A leucine at the end of a short helix marks the binding site on the target, a bacterial 2Fe-2S ferredoxin-type domain-containing protein. With a neighbouring valine and another leucine, it forms a nonpolar patch bordered by loops and charged side chains. The binder is a three-helix miniprotein of 78 residues. All structures and outcomes described here are computed, and none has been measured in the laboratory.

The target sequence is MKATFHYKSGDPAVVLDVDEGLTLMEAARQEGVEGIVAECGGGAIRGTCHVIVDQQWFDASGPLDPTEEVLVGLSPECEPTSRLACQIEATAGLDGIAVTIPENQI

The starting binder sequence is GPSFKELMRNVAAKIMAAKKIKSKRKYREAMIAAISEFMQQLEDYLRDNKGKISKQETRDAKEFYEIVKDIKEQLENQ

Here is the predicted structure of the unmutated complex.
């Protein structure tokens, strides 16, 4: 499926073909997308993969658990549709999803 | 005592309420207070549930504690 990563900084957007079953964080890491520092290889949620999901995609992006709510909420750049990219699993239903990478990660 | 999920939901609500504060100083103060209260609740949770939760759950809670402690320190240095 296709995912578009916009930058709040205004840098050119990146469009990735994401294999179904990967998270958006895993795909971004594999392709070297700037602004998502996925150094948490141990499976622990670190809050370093904050993305702002376009409103039309937010409900479809999956469930939001309490730990993610706390971590994303601690970001000064948190928006109502903020998610952690490591919690968004690529599915066919998300083809065309657009997210925006904030200028700073927590 | 409260469950780990209840602690997370409670602090998430306080964080979201603080996000509505327009004063930067009052916002920072509210966030620091919410995180400080949450850190105390995590300490109590870990102490009160020793031997009742898995080693993995304990490690996850301790790691999460350190994450929010770092964020609190960043807010204090602004």
């Amino acid at each position: 499926m296709k995912a578009t990563f916009h930058y709040k900084s205004g840098d050119p957007a990146v469009v990735l073909d994401v294999d179904e079953g990967l998270t958006l964080m895993e795909a971004a890491r594999q392709e070297g997308v700037e602004g998502i520092v996925a150094e948490c290889g141990g499976g622990a949620i670190r809050g370093t993969c904050h993305v702002i999901v376009d409103q039309q995609w937010f409900d479809a992006s999956g469930p939001l658990d309490p730990t993610e709510e706390v971590l994303v909420g601690l970001s000064p750049e948190c928006e109502p549709t903020s998610r952690l990219a490591c919690q968004i699993e690529a599915t066919a239903g998300l083809d065309g999803i657009a997210v925006t990478i904030p200028e700073n990660q927590i | 005592g409260p469950s780990f999920k209840e602690l997370m939901r409670n602090v998430a609500a306080k964080i979201m309420a603080a996000k509505k504060i327009k004063s930067k100083r009052k916002y920072r103060e509210a966030m620091i207070a919410a995180i400080s209260e949450f850190m105390q609740q995590l300490e109590d949770y870990l102490r009160d549930n020793k031997g009742k939760i898995s080693k993995q759950e304990t490690r996850d809670a301790k790691e999460f504690y350190e994450i929010v402690k770092d964020i609190k320190e960043q807010l204090e240095n602004q």

That leucine is L74. In the starting model, binder helix 1 runs along the target from P66 to S75, helix 2 meets L74, and helix 3 reaches R46, V70, L71 and L74. Each mutant is built on and compared with the working design, meaning the best design so far, and every substitution is in the binder.

The first mutant, K5->V, replaces a helix 1 lysine that has no steady contact with the target. The substitution is expected to leave binding about as it is. The valine only grazes target P66, probably too lightly to matter, and K5 stays.

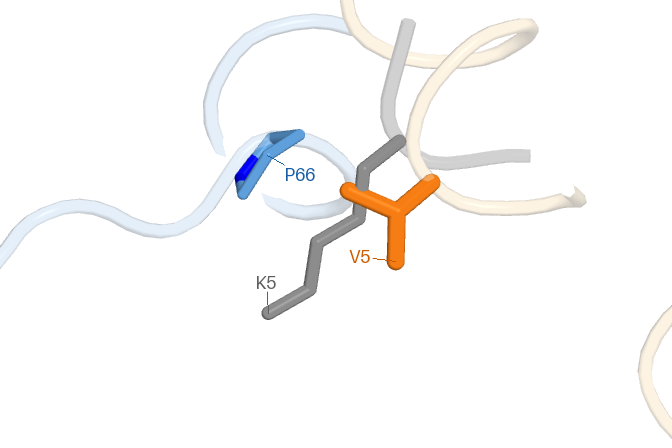
K5->V beside target P66, with the old side chain in gray, the new one in orange and the target's residues in blue. These views use one predicted model apiece and draw its polar contacts as dashes; the text follows the consensus of the predictions, so the two can differ.

One turn along, R9->E reverses the charge of a residue resting on target P66. Carrying it, the binder is predicted to be essentially unchanged in binding. The glutamate rests on the same proline, which suggests that this contact uses the aliphatic stem of the side chain, whatever its charge. R9 is retained.

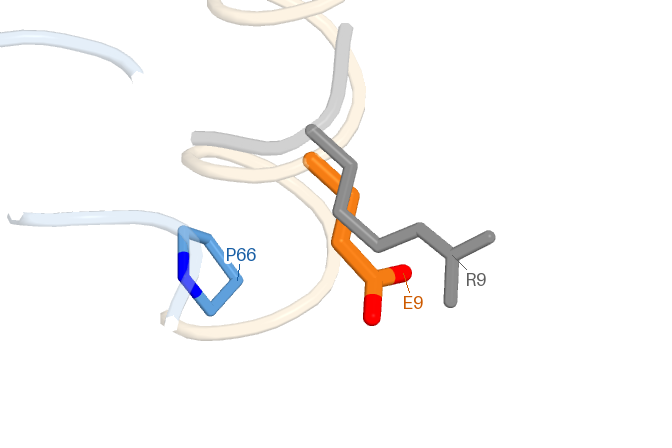
R9->E next to target P66.

In helix 3, V68->W enlarges a residue that lightly touches target L74. Should it be made, recognition of the target is predicted to deteriorate sharply. The mutant cannot be placed on the target with confidence, so its contacts are unknown. Plausibly the indole is too large for the space between helix 3 and the nonpolar patch.

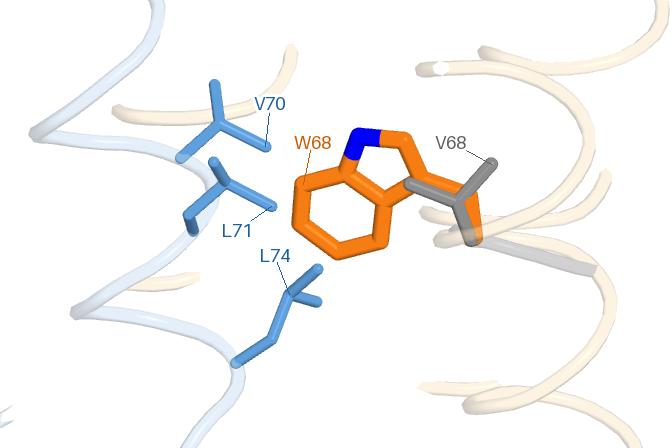
V68->W laid onto the working design's pose, with target V70, L71 and L74.

F64->M, also in helix 3, exchanges an aromatic ring that lies against target V70 and L71. Modelled against the target, this mutant shows a gain in affinity. The methionine keeps those partners, and binder I67 now settles against L71. A flexible, unbranched side chain may follow this surface better than a rigid ring does. F64->M enters the working design.

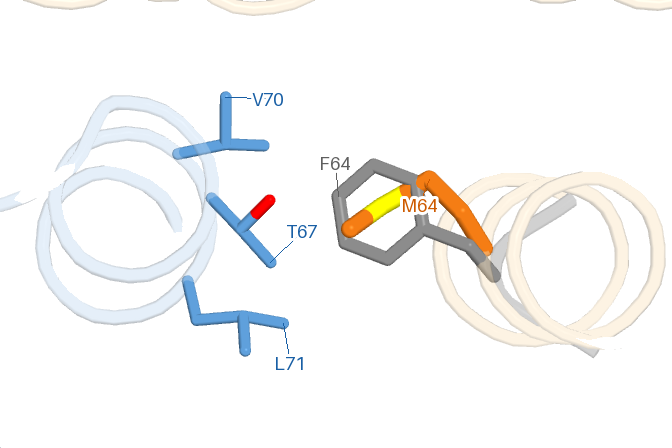
F64->M with target T67, V70 and L71.

A12->R puts a long, charged side chain in helix 1, where alanine just brushes target E69 and V70. The binder bearing it is predicted to engage the target far less tightly than the working design does. No reliable pose emerges. Although arginine could in principle pair with E69, the likelier reading is that the helix lies too close to the target to accommodate it.

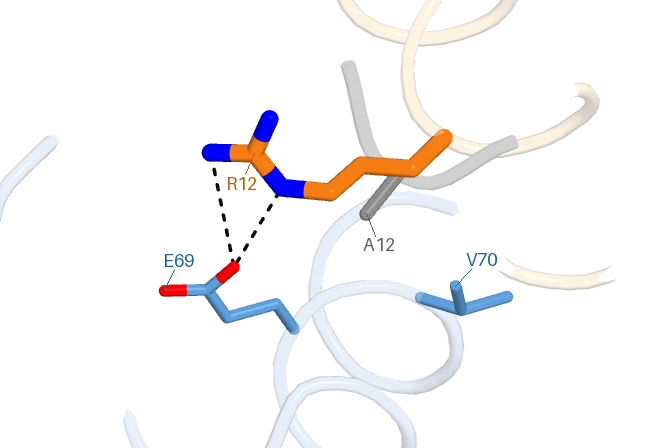
A12->R facing target E69 and V70.

I67->W alters the helix 3 isoleucine that now contacts target L71. Its predicted effect on affinity is detrimental. The tryptophan reaches target L74 and I106 as well as L71, so the contacts alone do not explain the loss. The bulky ring may obtain its wider reach at some cost to the fit of its neighbours.

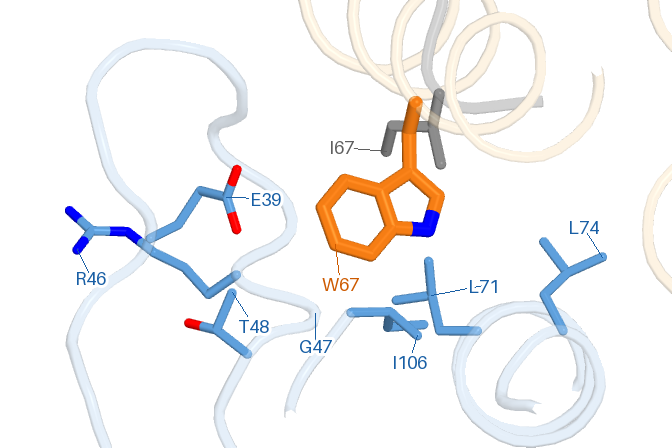
I67->W among target residues including R46, L71, L74 and I106.

In helix 2, M31->V shortens a side chain that skims target G73 and L74. This is expected to weaken binding. The valine keeps only a faint contact with L74, although binder A12 gains contact with target E69 and V70. The shorter reach of valine, or its lower helix propensity, may be responsible.

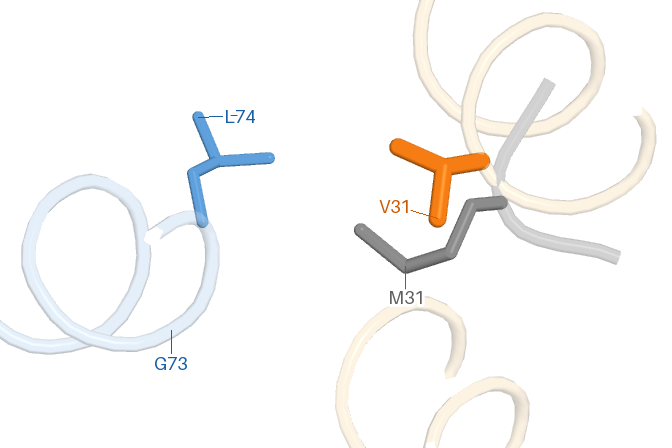
M31->V near target G73 and L74.

The mutant I35->Q/E63->F/I67->E alters helices 2 and 3 together. In the working design, I35 contacts target L74, I67 contacts target L71, and E63 lies against target A44 while hydrogen bonding to the backbone of I45. Carrying all three substitutions, the binder is predicted to be severely impaired in binding, and its placement becomes uncertain. Polar groups facing the leucines and the loss of a hydrogen-bonding side chain could both contribute, but no single substitution can be blamed.

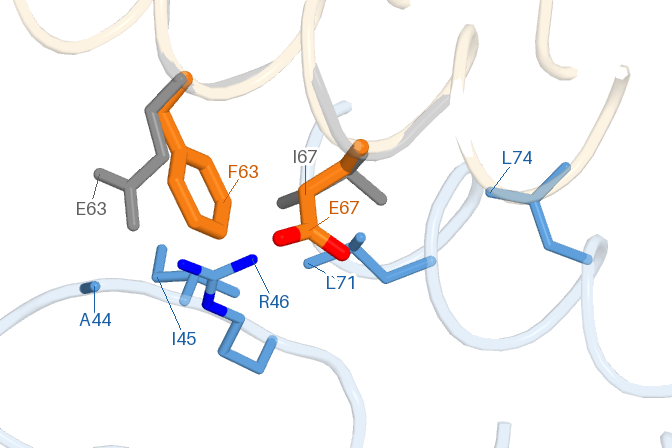
E63->F and I67->E laid onto the working design's pose, with target A44, I45, R46, L71 and L74.

K19->L removes a helix 1 lysine that leans on target G73 and hydrogen bonds to the backbone of G73 and S75. Should it be made, recognition is expected to continue largely unaltered. The leucine side chain cannot form those bonds but meets target C78, so nonpolar contact may compensate for them. The working design keeps K19.

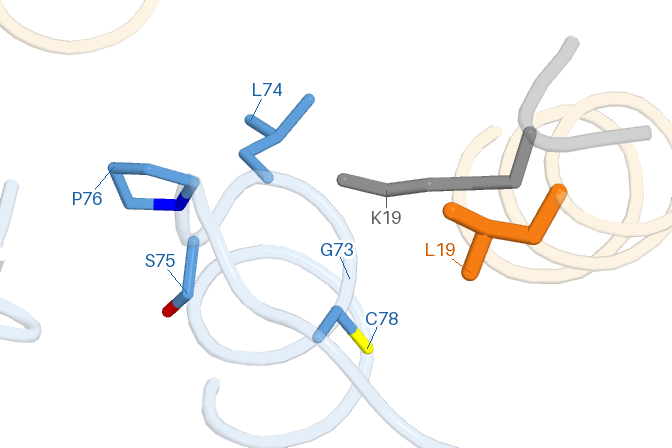
K19->L with target G73, L74, S75, P76 and C78.

K19->E places an acid at the same position, again giving up the lysine's bonds to target G73 and S75. Assessed against the target, the mutant shows a large loss in computed affinity. It has no dependable pose. Since an uncharged leucine is tolerated, the likely cause is the negative charge, which would face backbone carbonyls and the nearby target E79.

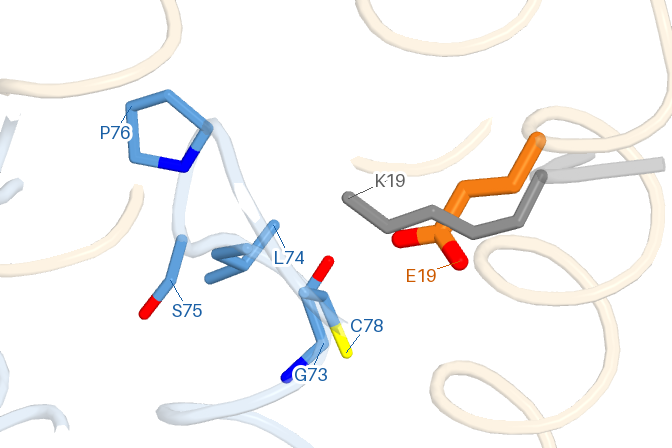
K19->E with target G73, L74, S75, P76 and C78.

M16->Q makes a helix 1 residue more polar where it has only a glancing contact with target G73. The binder bearing it is predicted to engage the target about as tightly as the working design does. The glutamine brushes target E69 and G73, consistent with a peripheral position that accepts either side chain. M16 remains.

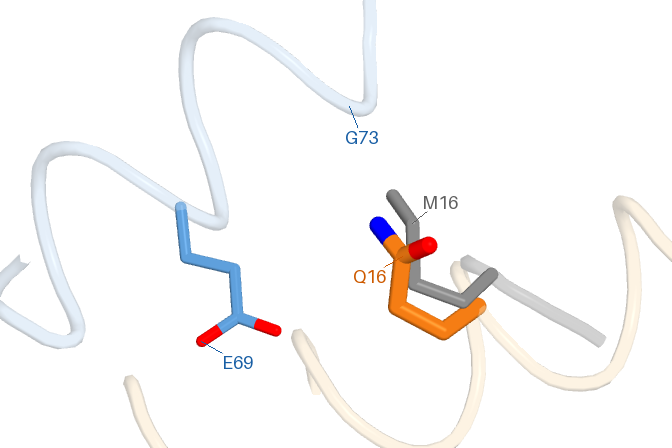
M16->Q beside target E69 and G73.

E63->K reverses the charge of the helix 3 glutamate that touches target A44 and bonds to the backbone of I45. The modelled effect on affinity is unfavourable. The lysine lies against I45 without the hydrogen bond, while binder I35 loses target L74 and binder I71 loses target I106. Repulsion from the adjacent target R46 may shift the binder enough to loosen these more distant contacts.

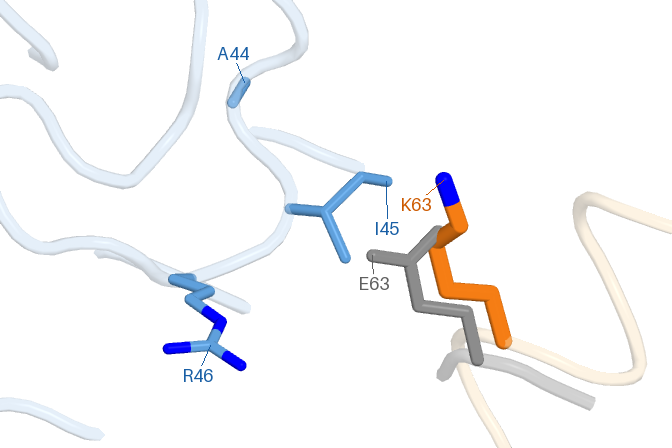
E63->K with target A44, I45 and R46.

K19->S puts a small polar residue in place of the lysine that bonds to target G73 and S75. It is expected to weaken binding. The serine makes no lasting contact, and binder I35 parts from target L74. Unlike leucine, serine seems too short to offer anything in exchange for the lost hydrogen bonds.

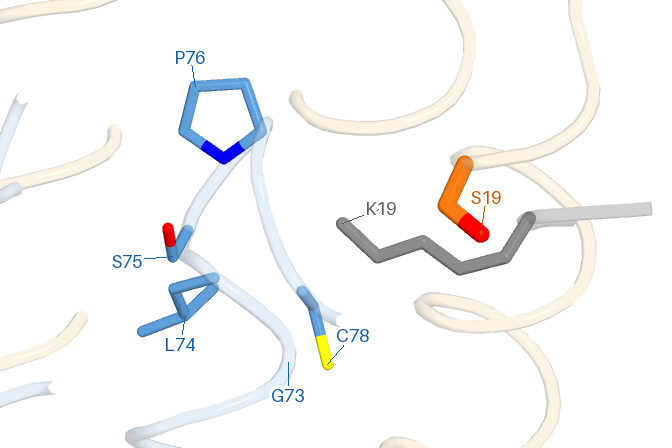
K19->S with target G73, L74, S75, P76 and C78.

I15->V trims one carbon from a helix 1 residue that spans target V70, G73 and L74. Relative to the working design, the binder carrying it is greatly impaired in predicted binding. The valine retains only G73. Because glycine has no side chain, the binder probably has to supply the volume at this spot, and valine supplies too little.

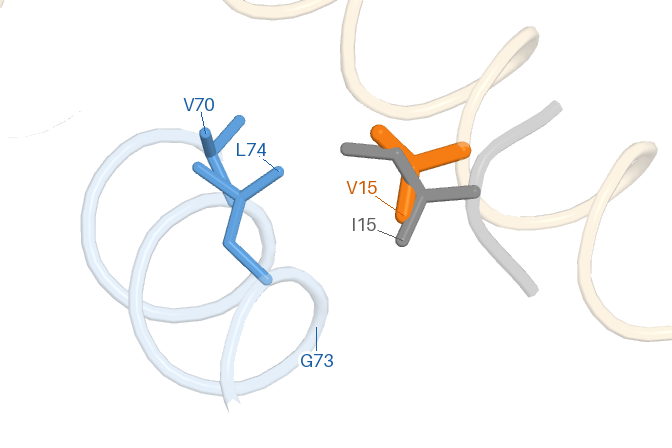
I15->V opposite target V70, G73 and L74.

V11->D/I35->V/I71->F changes one residue in each helix. Beforehand, V11 contacts target V70, I35 contacts target L74, and I71 contacts both L74 and I106. Should these substitutions be made, modelled recognition continues much as before. D11 and V35 only graze their partners, F71 keeps L74 alone, and binder I15 loses L74, while binder A12 gains target E69. This generally thinner packing does not explain the neutral result, and opposing effects may be cancelling. None of the three is carried forward.

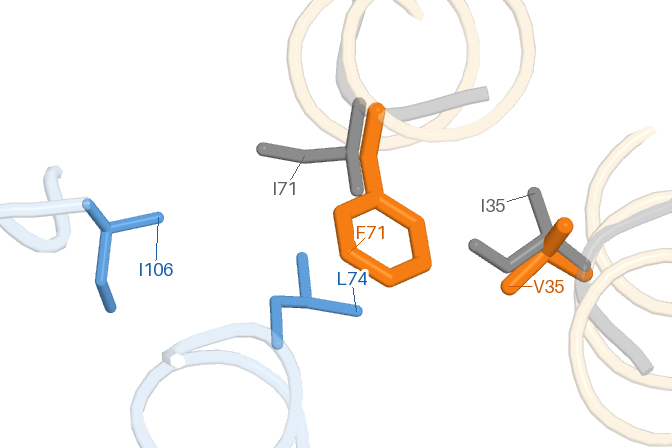
I71->F and I35->V with target L74 and I106.

I15->L moves the branch point of the side chain that spans target V70, G73 and L74, without changing its size. Modelled against the target, this mutant gains affinity. The leucine contacts G73 and L74 but leaves V70. Elsewhere, binder A12 closes onto target E69 and V70, binder K5 meets target P66, and binder K19 no longer leans on G73. Leucine appears to preserve the volume that valine lacks while seating helix 1 better, perhaps helped by its higher helix propensity. I15->L joins F64->M in the working design.

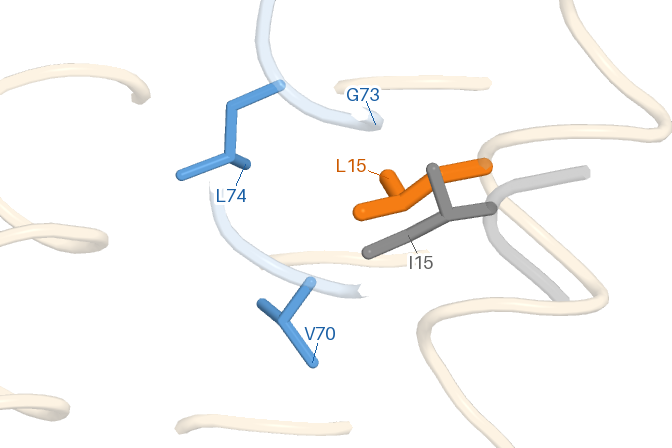
I15->L opposite target V70, G73 and L74.

K19->R/I71->H/E76->L combines one substitution in helix 1 with two in helix 3. In the working design, K19 bonds to the backbone of target G73 and S75, I71 contacts target L74 and I106, and E76 has no steady partner on the target. The binder bearing them is predicted to engage the target more tightly than the working design does. R19 lies along target C78, hydrogen bonds to its backbone and forms a salt bridge with target E79. H71 keeps the isoleucine's contacts and adds a hydrogen bond to the backbone of L74, whereas L76 makes no stable contact. The new polar interactions are a plausible source of the gain, though their separate contributions are unknown. All three substitutions are kept.

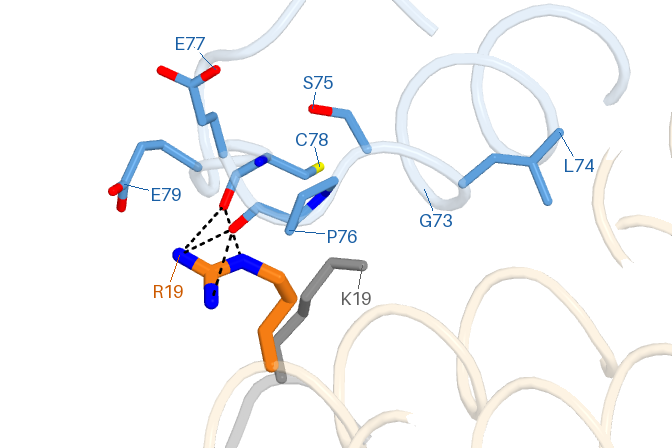
K19->R with the target segment from G73 to E79.

The best design overall therefore carries I15->L/K19->R/F64->M/I71->H/E76->L. It is predicted to bind far better than the starting design, and its interface is modelled with confidence.

Its sequence is GPSFKELMRNVAAKLMAARKIKSKRKYREAMIAAISEFMQQLEDYLRDNKGKISKQETRDAKEMYEIVKDHKEQLLNQ

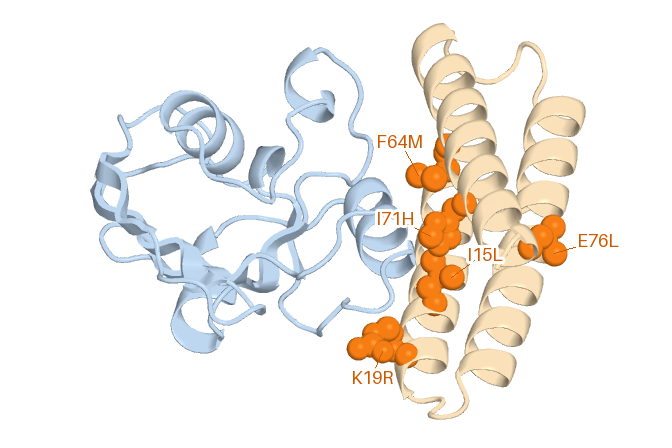
The whole final complex, with the target in pale blue, the binder in pale orange and the side chains that differ from the start as orange spheres.

Taken together, the predictions favor a binder that covers target V70, L71, G73 and L74 with medium-sized nonpolar side chains. In the final model, binder M8, V11, A12 and M64 surround V70, binder L15 covers G73, binder I67 meets L71, and binder M31, I35 and V68 gather around L74. Shape appears to matter as much as hydrophobicity: leucine is preferred at binder position 15 and methionine at 31 and 64, while position 12 seems best kept small.

Around this patch, the favored design offers polar partners to the target's backbone and charges. Binder E63 pairs with target R46, R19 reaches target C78 and E79, and H71 bonds to the backbone of target L74, although R19 and H71 are supported only as part of a combined mutant. Binder positions 5, 9 and 16 tolerate the substitutions tried. The predictions argue against tryptophan at 67 or 68, arginine at 12, valine at 15 or 31, a positive charge at 63, and a short or acidic side chain at 19.